# Side-chain swaps in a minibinder against a gene transfer agent family protein

The target was a gene transfer agent family protein from Devosiaceae.

Target sequence: MANPIKGEVELEAGDQVYTLRLSVNAIVELEDALGIGINQIAGKFSDTANMRLGDWRTMLWAALRDRHPETSMEMAGDVLTEAGVPAVVAALGQAMQLAFPTAKKEPDRPSRARKRAGTG

Starting minibinder: PSEEELEKINKKFSKGMKKIAKLFKKVEEKSDDESSEKEIKEILKKAAKLFGEFFKDIAEYLKN

Structure prediction before any mutation:
Amino acid sequence: MANPIKGEVELEAGDQVYTLRLSVNAIVELEDALGIGINQIAGKFSDTANMRLGDWRTMLWAALRDRHPETSMEMAGDVLTEAGVPAVVAALGQAMQLAFPTAKKEPDRPSRARKRAGTG
Amino acid sequence: PSEEELEKINKKFSKGMKKIAKLFKKVEEKSDDESSEKEIKEILKKAAKLFGEFFKDIAEYLKN
Repeated sequence: MANPIKGEVELEAGDQVYTLRLSVNAIVELEDALGIGINQIAGKFSDTANMRLGDWRTMLWAALRDRHPETSMEMAGDVLTEAGVPAVVAALGQAMQLAFPTAKKEPDRPSRARKRAGTG
Repeated sequence: PSEEELEKINKKFSKGMKKIAKLFKKVEEKSDDESSEKEIKEILKKAAKLFGEFFKDIAEYLKN
């Protein structure tokens, strides 16, 4: 079962459940696979005219390799197809947020502590 | 570079991801294959732009 404290996100693809994690090593593997550095990746994603489905597959591949080190690009493509694009985008987004957590990551606190602490 | 800056980056991304999720949910409700493919491509462009902005913000944050 995925552990969000470790930066892990579960992704269902058919009858399988995969664990995604965008560790530093996953980012390096993404850079290597795309042949460009992280700043260029940022530009590539921002330039929607040059974004391809293969770029999303490559990001998924990189995220899969942390817990599934035998993942090939073909396997990542199959996972993308079976899970569906919306689910993959959502899972990758969650993995990105967990890769760079804020100072404190915990379940959402009841708003009483923030909204009702005006005196405190 | 501070925890406040990272929190700001994450909040911006989280807001964007919520919008993306709503858009995908709308497309799921329609169930029209051809219309859905075109709308999914549009949503992917928005998601890509959001991811690109996040990568840029993080890269800048790490330089500090």

Nothing here was measured: the structures and the effects on binding are a structure prediction model's guesses, presumably sensible ones.

## 1. Phe24 to Leu

Swapping Phe24 to Leu, in the binder's first helix, was predicted to weaken binding. The ring had rested on the target's Pro86 and Val89, whereas the smaller Leu reached only Pro86. Binder Leu44 picked up Val89, but both it and binder Ala47 left the target's Trp56, suggesting that the ring also supported the surrounding packing. The starting sequence remained the working design.

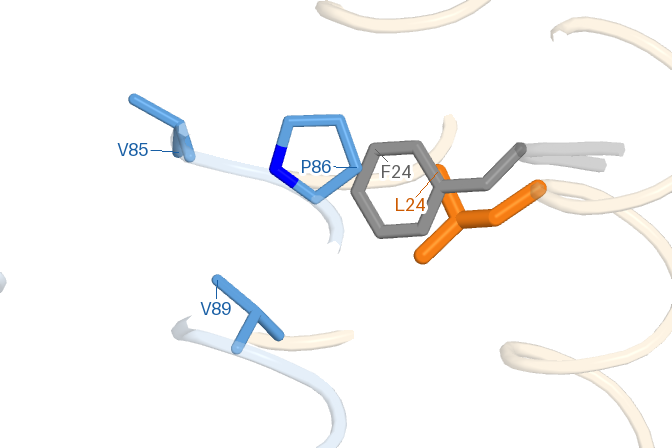
Phe24 to Leu, with the old side chain in gray, the new one in orange and target Val85, Pro86 and Val89 in blue. Throughout, dashed lines are the polar contacts of just the one model drawn; the text follows the consensus of the predictions, so the two can differ.

## 2. Phe24 to Met, Phe54 to Glu

The mutant combining Phe24 to Met with Phe54 to Glu was expected to reduce affinity sharply, and could not be placed reliably on the target. Phe54, in the second helix, had covered target Met96 and Phe100. Burying a carboxylate there would probably be costly, although the loss of the ring at 24 may have contributed too.

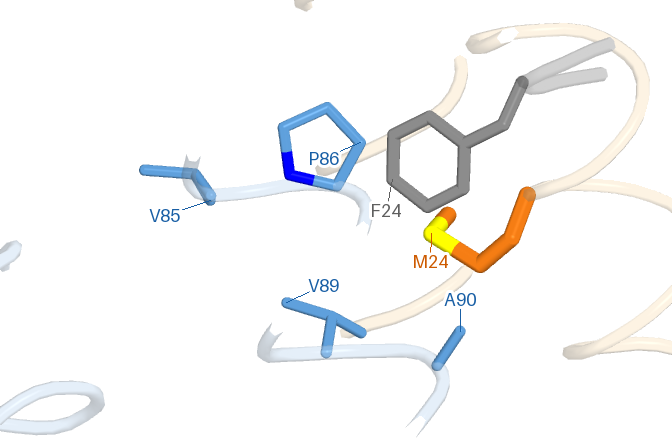
Phe24 to Met, beside target Val85, Pro86, Val89 and Ala90.

## 3. Ile20 to Ala

Ile20 to Ala was predicted to be deleterious. This first-helix Ile had only grazed target Val89, yet trimming it also separated binder Met17 from target Gly93 and binder Glu3 from target Ala103. Its bulk may have helped seat the helix.

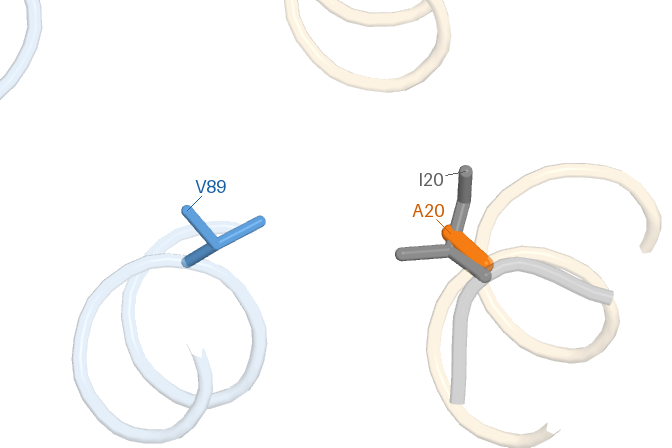
Ile20 to Ala, near target Val89.

## 4. Lys45 to Ala, Phe51 to Leu

Together, Lys45 to Ala and Phe51 to Leu were expected to hurt badly, and no trustworthy complex emerged. Lys45 had made no consistent contact, but Phe51 had filled a pocket lined by target Phe45, Trp56, Met59, Leu92, Gly93 and Met96. Underfilling that pocket seemed the likelier cause, though neither swap was tried alone.

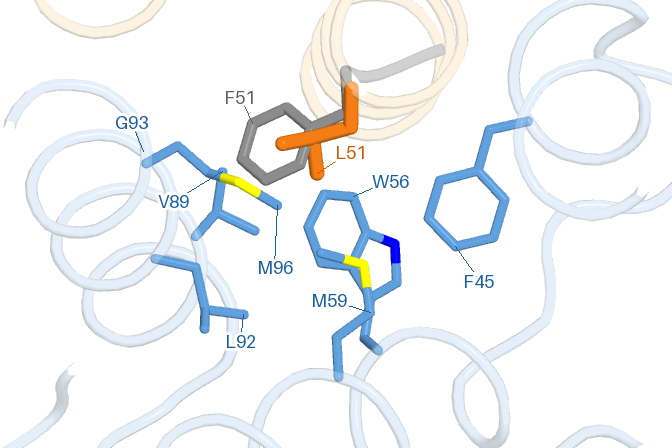
Phe51 to Leu, among target residues including Phe45, Trp56, Met59, Leu92 and Met96.

## 5. Glu3 to Thr, Phe54 to Tyr

Glu3 to Thr with Phe54 to Tyr was predicted to be neutral, and the pair was not kept. Tyr54 stayed against target Met96 and hydrogen-bonded to its backbone, but gave up target Phe100. Near the binder's N terminus, position 3 moved from target Ala103 to Thr102, which binder Glu7 released. The gains and losses may have cancelled.

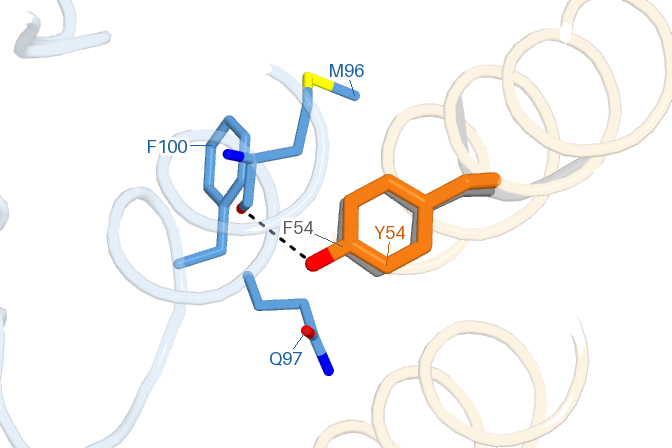
Phe54 to Tyr, with target Met96, Gln97 and Phe100.

## 6. Phe24 to Trp, Phe54 to Leu

Pairing Phe24 to Trp with Phe54 to Leu was expected to reduce affinity. Despite its size, Trp24 kept target Pro86 and missed Val89, just as Leu had, hinting that shape mattered there more than bulk. Leu54 held target Met96 without Phe100, and binder Glu3, Leu6 and Glu7 lost their hold on the target loop from Phe100 to Ala103. Either swap could have been responsible.

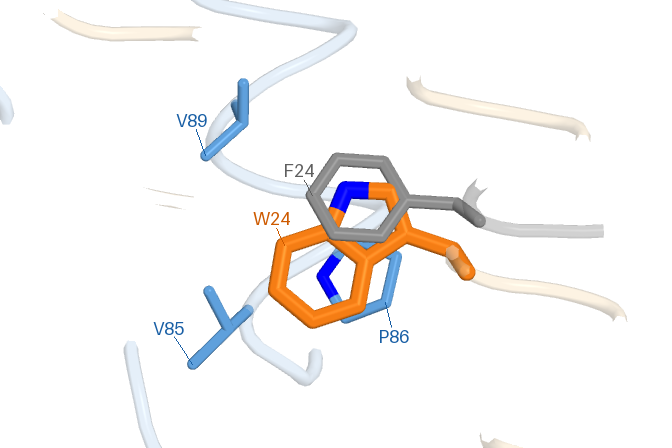
Phe24 to Trp, alongside target Val85, Pro86 and Val89.

## 7. Phe55 to Leu, Leu62 to Tyr

Phe55 to Leu plus Leu62 to Tyr, both in the second helix, was predicted to strengthen binding, and this mutant became the working design. Leu55 retained target Ile38, Ala42 and Met96 while letting go of Ile41 and Met59. Tyr62 brushed target Phe100, where Leu had found no regular partner.

Elsewhere, binder Phe24 added target Val85, binder Asn10 moved its hydrogen bond from the target's Phe100 backbone to Gln97, and binder Leu6 left Phe100 for target Thr102 as binder Glu7 withdrew. The binder may have settled into a better fit, but the two swaps' contributions could not be separated.

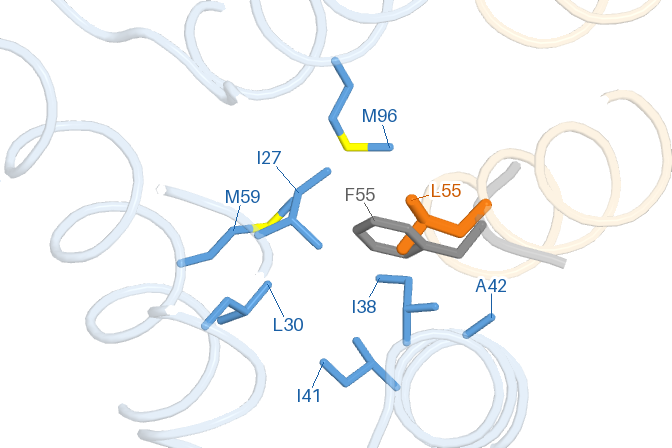
Phe55 to Leu, with target residues including Ile38, Ile41, Ala42, Met59 and Met96.

## 8. Phe24 to Leu, Lys49 to Arg

On the new working design, Phe24 to Leu with Lys49 to Arg was predicted to be strongly deleterious. Leu24 again held only target Pro86. Lys49 had shared a main-chain hydrogen bond with target Phe45, whereas Arg merely skimmed Phe45, Ser46 and Thr48. Binder Asn10 also lost its hydrogen bonds to target Gln97. The penalty exceeded that of Leu24 alone, which could reflect the Arg or the changed background.

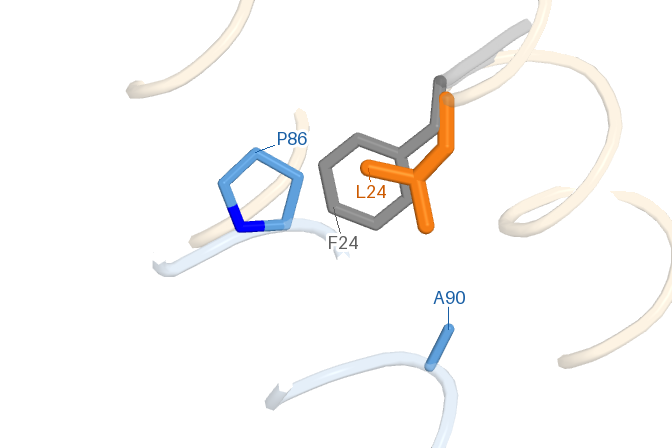
Phe24 to Leu near target Pro86 and Ala90, with the old binder superposed on the new pose.

## 9. Ala48 to Ser, Ile58 to Met

Ala48 to Ser and Ile58 to Met together were expected to leave affinity about the same, so neither was carried forward. Ser48 preserved the packing against target Phe45 and Met51 and added a hydrogen bond to the Phe45 backbone. Met58 lay on target Phe100 as Ile had, apparently one adequate hydrophobic partner replacing another.

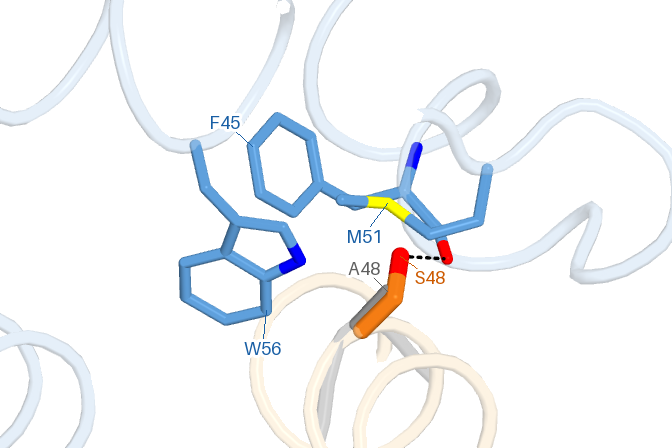
Ala48 to Ser, beside target Phe45, Met51 and Trp56.

## 10. Ala59 to Ile

The single swap Ala59 to Ile was expected to enhance affinity and joined the working design. From late in the second helix, Ala had scarcely reached target Asn39, while Ile packed against both Ile38 and Asn39. The larger, branched side chain presumably buried nonpolar surface that a methyl group had left open.

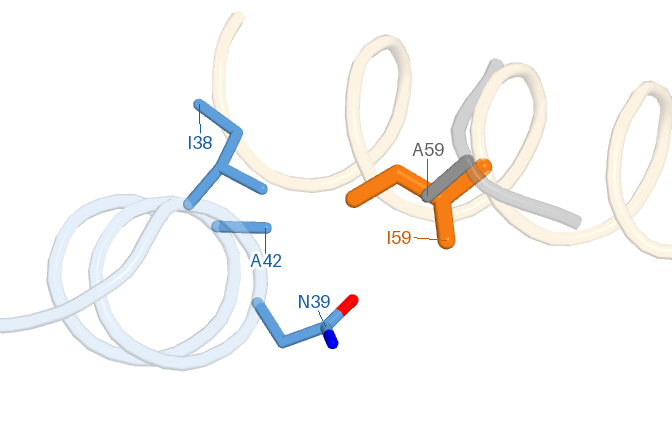
Ala59 to Ile, with target Ile38, Asn39 and Ala42.

## 11. Leu55 to Gln, Lys56 to Gln

Leu55 to Gln with Lys56 to Gln was predicted to weaken binding greatly, leaving the binder's placement uncertain. Both original residues had leaned on target Ala42, and Leu55 also on Met96. A polar amide in the greasy site at 55 was the more plausible problem, although the swap at 56 could not be cleared.

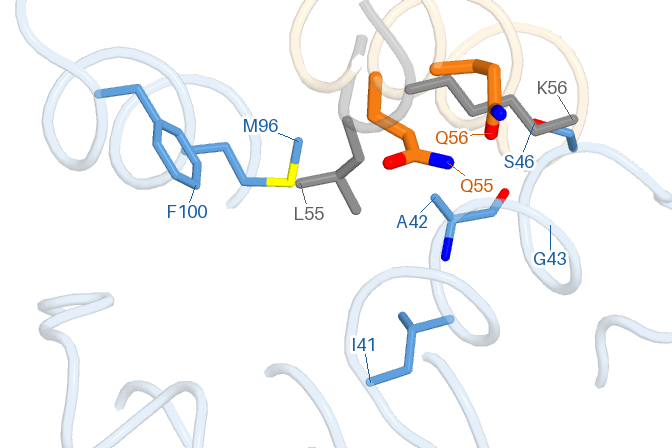
Leu55 to Gln and Lys56 to Gln, overlaid on the earlier design's pose, near target Ala42, Ser46, Met96 and Phe100.

## 12. Asn10 to Gln, Tyr61 to Trp

Asn10 to Gln combined with Tyr61 to Trp was predicted to be beneficial, and both entered the working design. Longer by a methylene, Gln10 kept the hydrogen bonds to target Gln97, packed against it, and bonded additionally to the target backbone at Gln97 and Phe100. Neither aromatic at 61 engaged the target consistently, though binder Tyr62 now settled onto Phe100. The amide's longer reach offered the simplest explanation, without excluding an indirect effect of Trp61.

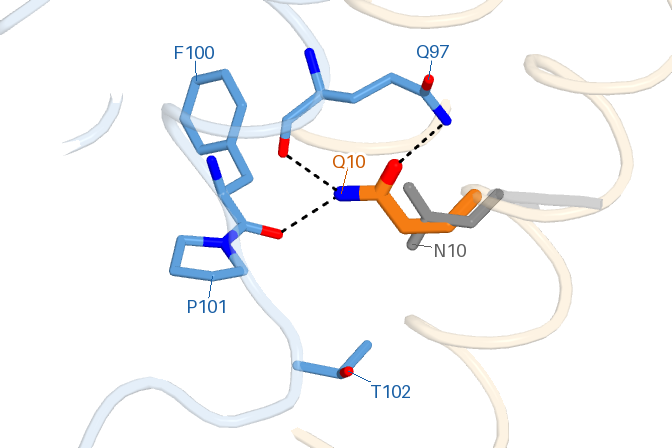
Asn10 to Gln, next to target Gln97, Phe100, Pro101 and Thr102.

## 13. Phe13 to Val, Lys56 to Leu

With Phe13 to Val and Lys56 to Leu, a large drop in affinity was expected. Phe13 had spanned target Gly93, Met96 and Gln97, but Val reached only Gln97, and binder Gln10 and Ser14 each lost hydrogen bonding to that residue. Leu56 met target Ala42 as Lys had. This pointed tentatively to position 13, where a broad ring could cover the flat patch that glycine leaves on a helix.

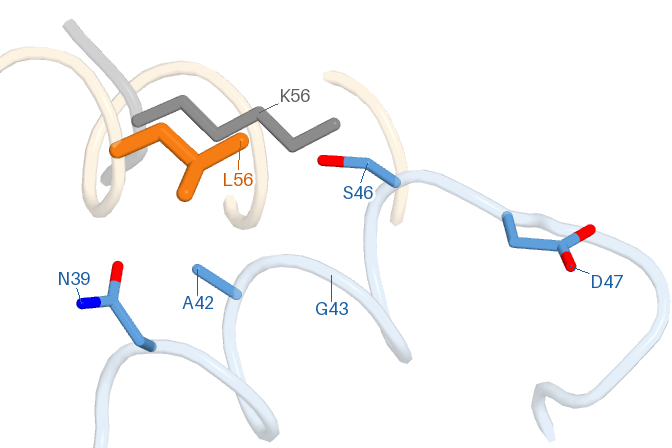
Lys56 to Leu, with target Asn39, Ala42, Gly43, Ser46 and Asp47.

## 14. Ile40 to Ala

Ile40 to Ala was predicted to make little difference and was not adopted. Early in the second helix, Ile had made only glancing contact with target Val85. Ala lost even that, so the contact probably contributed little.

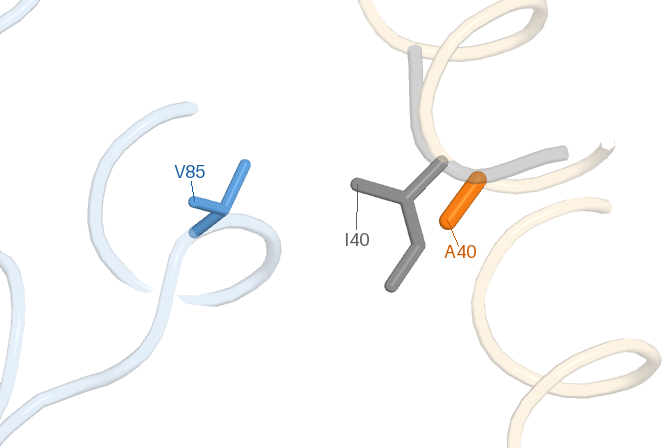
Ile40 to Ala, near target Val85.

## 15. Leu6 to Ala

Shortening Leu6 to Ala was expected to hurt. Ala still touched target Thr102, and the changes lay farther away: binder Phe13, Lys56 and Ile59 lost target Met96, Ala42 and Asn39, respectively, while binder Phe54, Leu55 and Tyr62 gained contacts with target Gln97, Phe100 and Pro101. This mixed picture did not clearly explain the result.

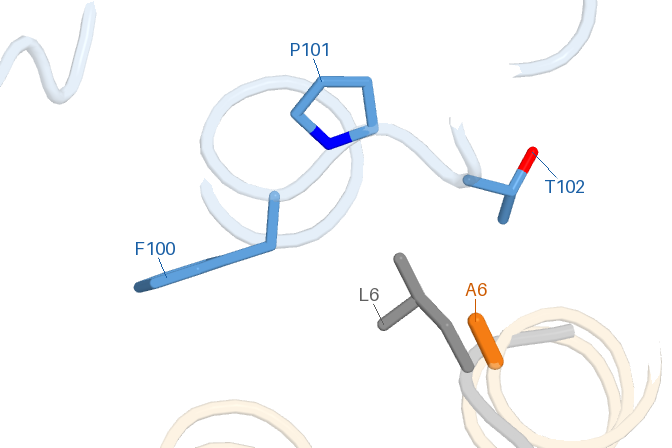
Leu6 to Ala, beside target Phe100, Pro101 and Thr102.

## 16. Met17 to Val

Met17 to Val, in the middle of the first helix, was predicted to weaken binding. Met had stretched across target Val89 and Gly93, and Val kept only Gly93, although binder Gln10 gained target Thr102. Valine's shorter reach probably mattered, and its beta branching is also less comfortable in a helix.

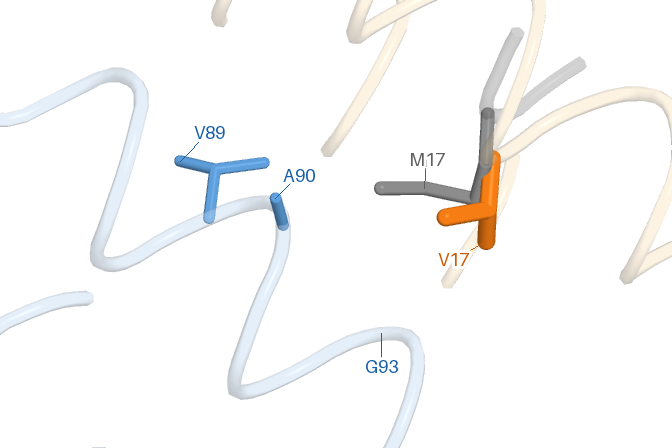
Met17 to Val, with target Val89, Ala90 and Gly93.

## 17. Lys46 to Phe, Ala48 to Ser

The mutant carrying Lys46 to Phe and Ala48 to Ser was predicted to be neutral, and the working design stood. Position 46 had no lasting contact with the target as either Lys or Phe. Ser48 stayed on target Met51 and again bonded to the Phe45 backbone, with no evident benefit.

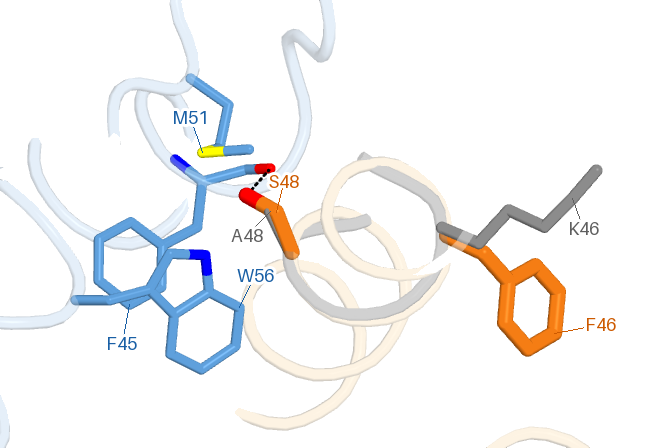
Ala48 to Ser and Lys46 to Phe, shown with target Phe45, Met51 and Trp56.

## 18. Leu6 to Gly, Ser36 to Gly

Leu6 to Gly with Ser36 to Gly was expected neither to help nor to hurt, and was left behind. Gly6 hardly reached target Thr102, and position 36 remained without a steady partner. Binder Gln10 and Trp61 picked up Thr102 and binder Leu55 gained target Phe100, perhaps compensating. Yet binder Phe13 and Ile59 lost the same contacts as in the Ala6 mutant, so why this pair fared better remained unclear.

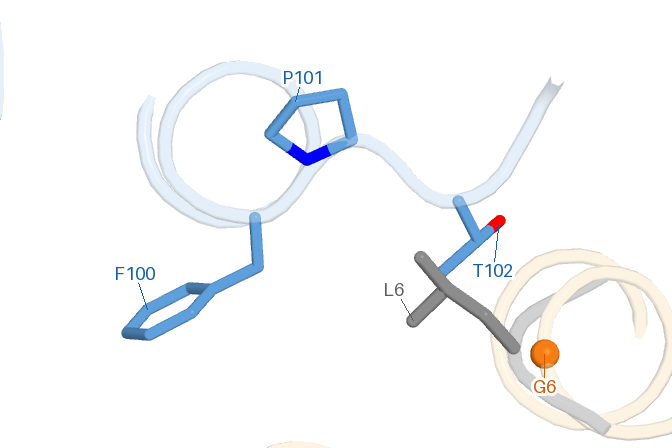
Leu6 to Gly, beside target Phe100, Pro101 and Thr102.

## 19. Ala48 to Ser

On its own, Ala48 to Ser was predicted to leave binding essentially unchanged, and Ala stayed. Ser kept target Met51, packed against target Phe45 and bonded to its backbone, while binder Ser14 lost its hydrogen bond to target Gln97. The new bond may only have repaid the cost of stripping water from the hydroxyl, which would fit all three Ser48 mutants.

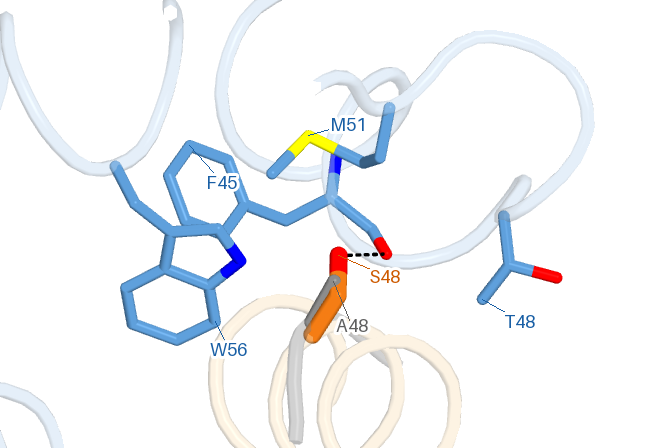
Ala48 to Ser, among target Phe45, Thr48, Met51 and Trp56.

## The resulting design

The best design carried Asn10 to Gln, Phe55 to Leu, Ala59 to Ile, Tyr61 to Trp and Leu62 to Tyr. It was predicted to bind far better than the starting minibinder, with a confidently modelled interface.

Final sequence: PSEEELEKIQKKFSKGMKKIAKLFKKVEEKSDDESSEKEIKEILKKAAKLFGEFLKDIIEWYKN

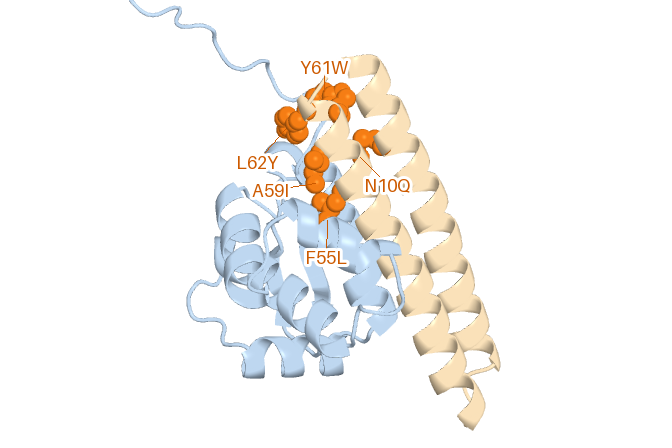
The whole final complex, with the target in pale blue, the binder in pale orange and the side chains that differ from the start as orange spheres.

## What this target wants from a binder

The predictions favored a broad hydrophobic face built from both binder helices. At its center, Phe51 filled the pocket around target Phe45, Trp56 and Met96, with binder Leu44, Ala47 and Ala48 alongside. On the first helix, Phe13, Met17 and Phe24 covered the target helix from Val85 to Gln97, apparently supported by binder Ile20. Binder Phe54, Ile58 and Tyr62 gathered around target Phe100, while the patch around target Ile38 suited aliphatic side chains: Leu at 55 and Ile at 59, the latter being the only swap predicted to help on its own. The favored polar feature was Gln at binder position 10, adopted together with Trp61, whose amide reached target Gln97 and the nearby backbone.

The predictions argued against shrinking binder positions 17, 20 or 24, and against Ala at 6. From paired swaps, and so less certainly, they also disfavored smaller residues at 13 and 51, Trp at 24, a charge at 54 and a polar amide at 55. Trimming position 40, placing a ring at 46 or adding a hydroxyl at 48 brought no predicted gain.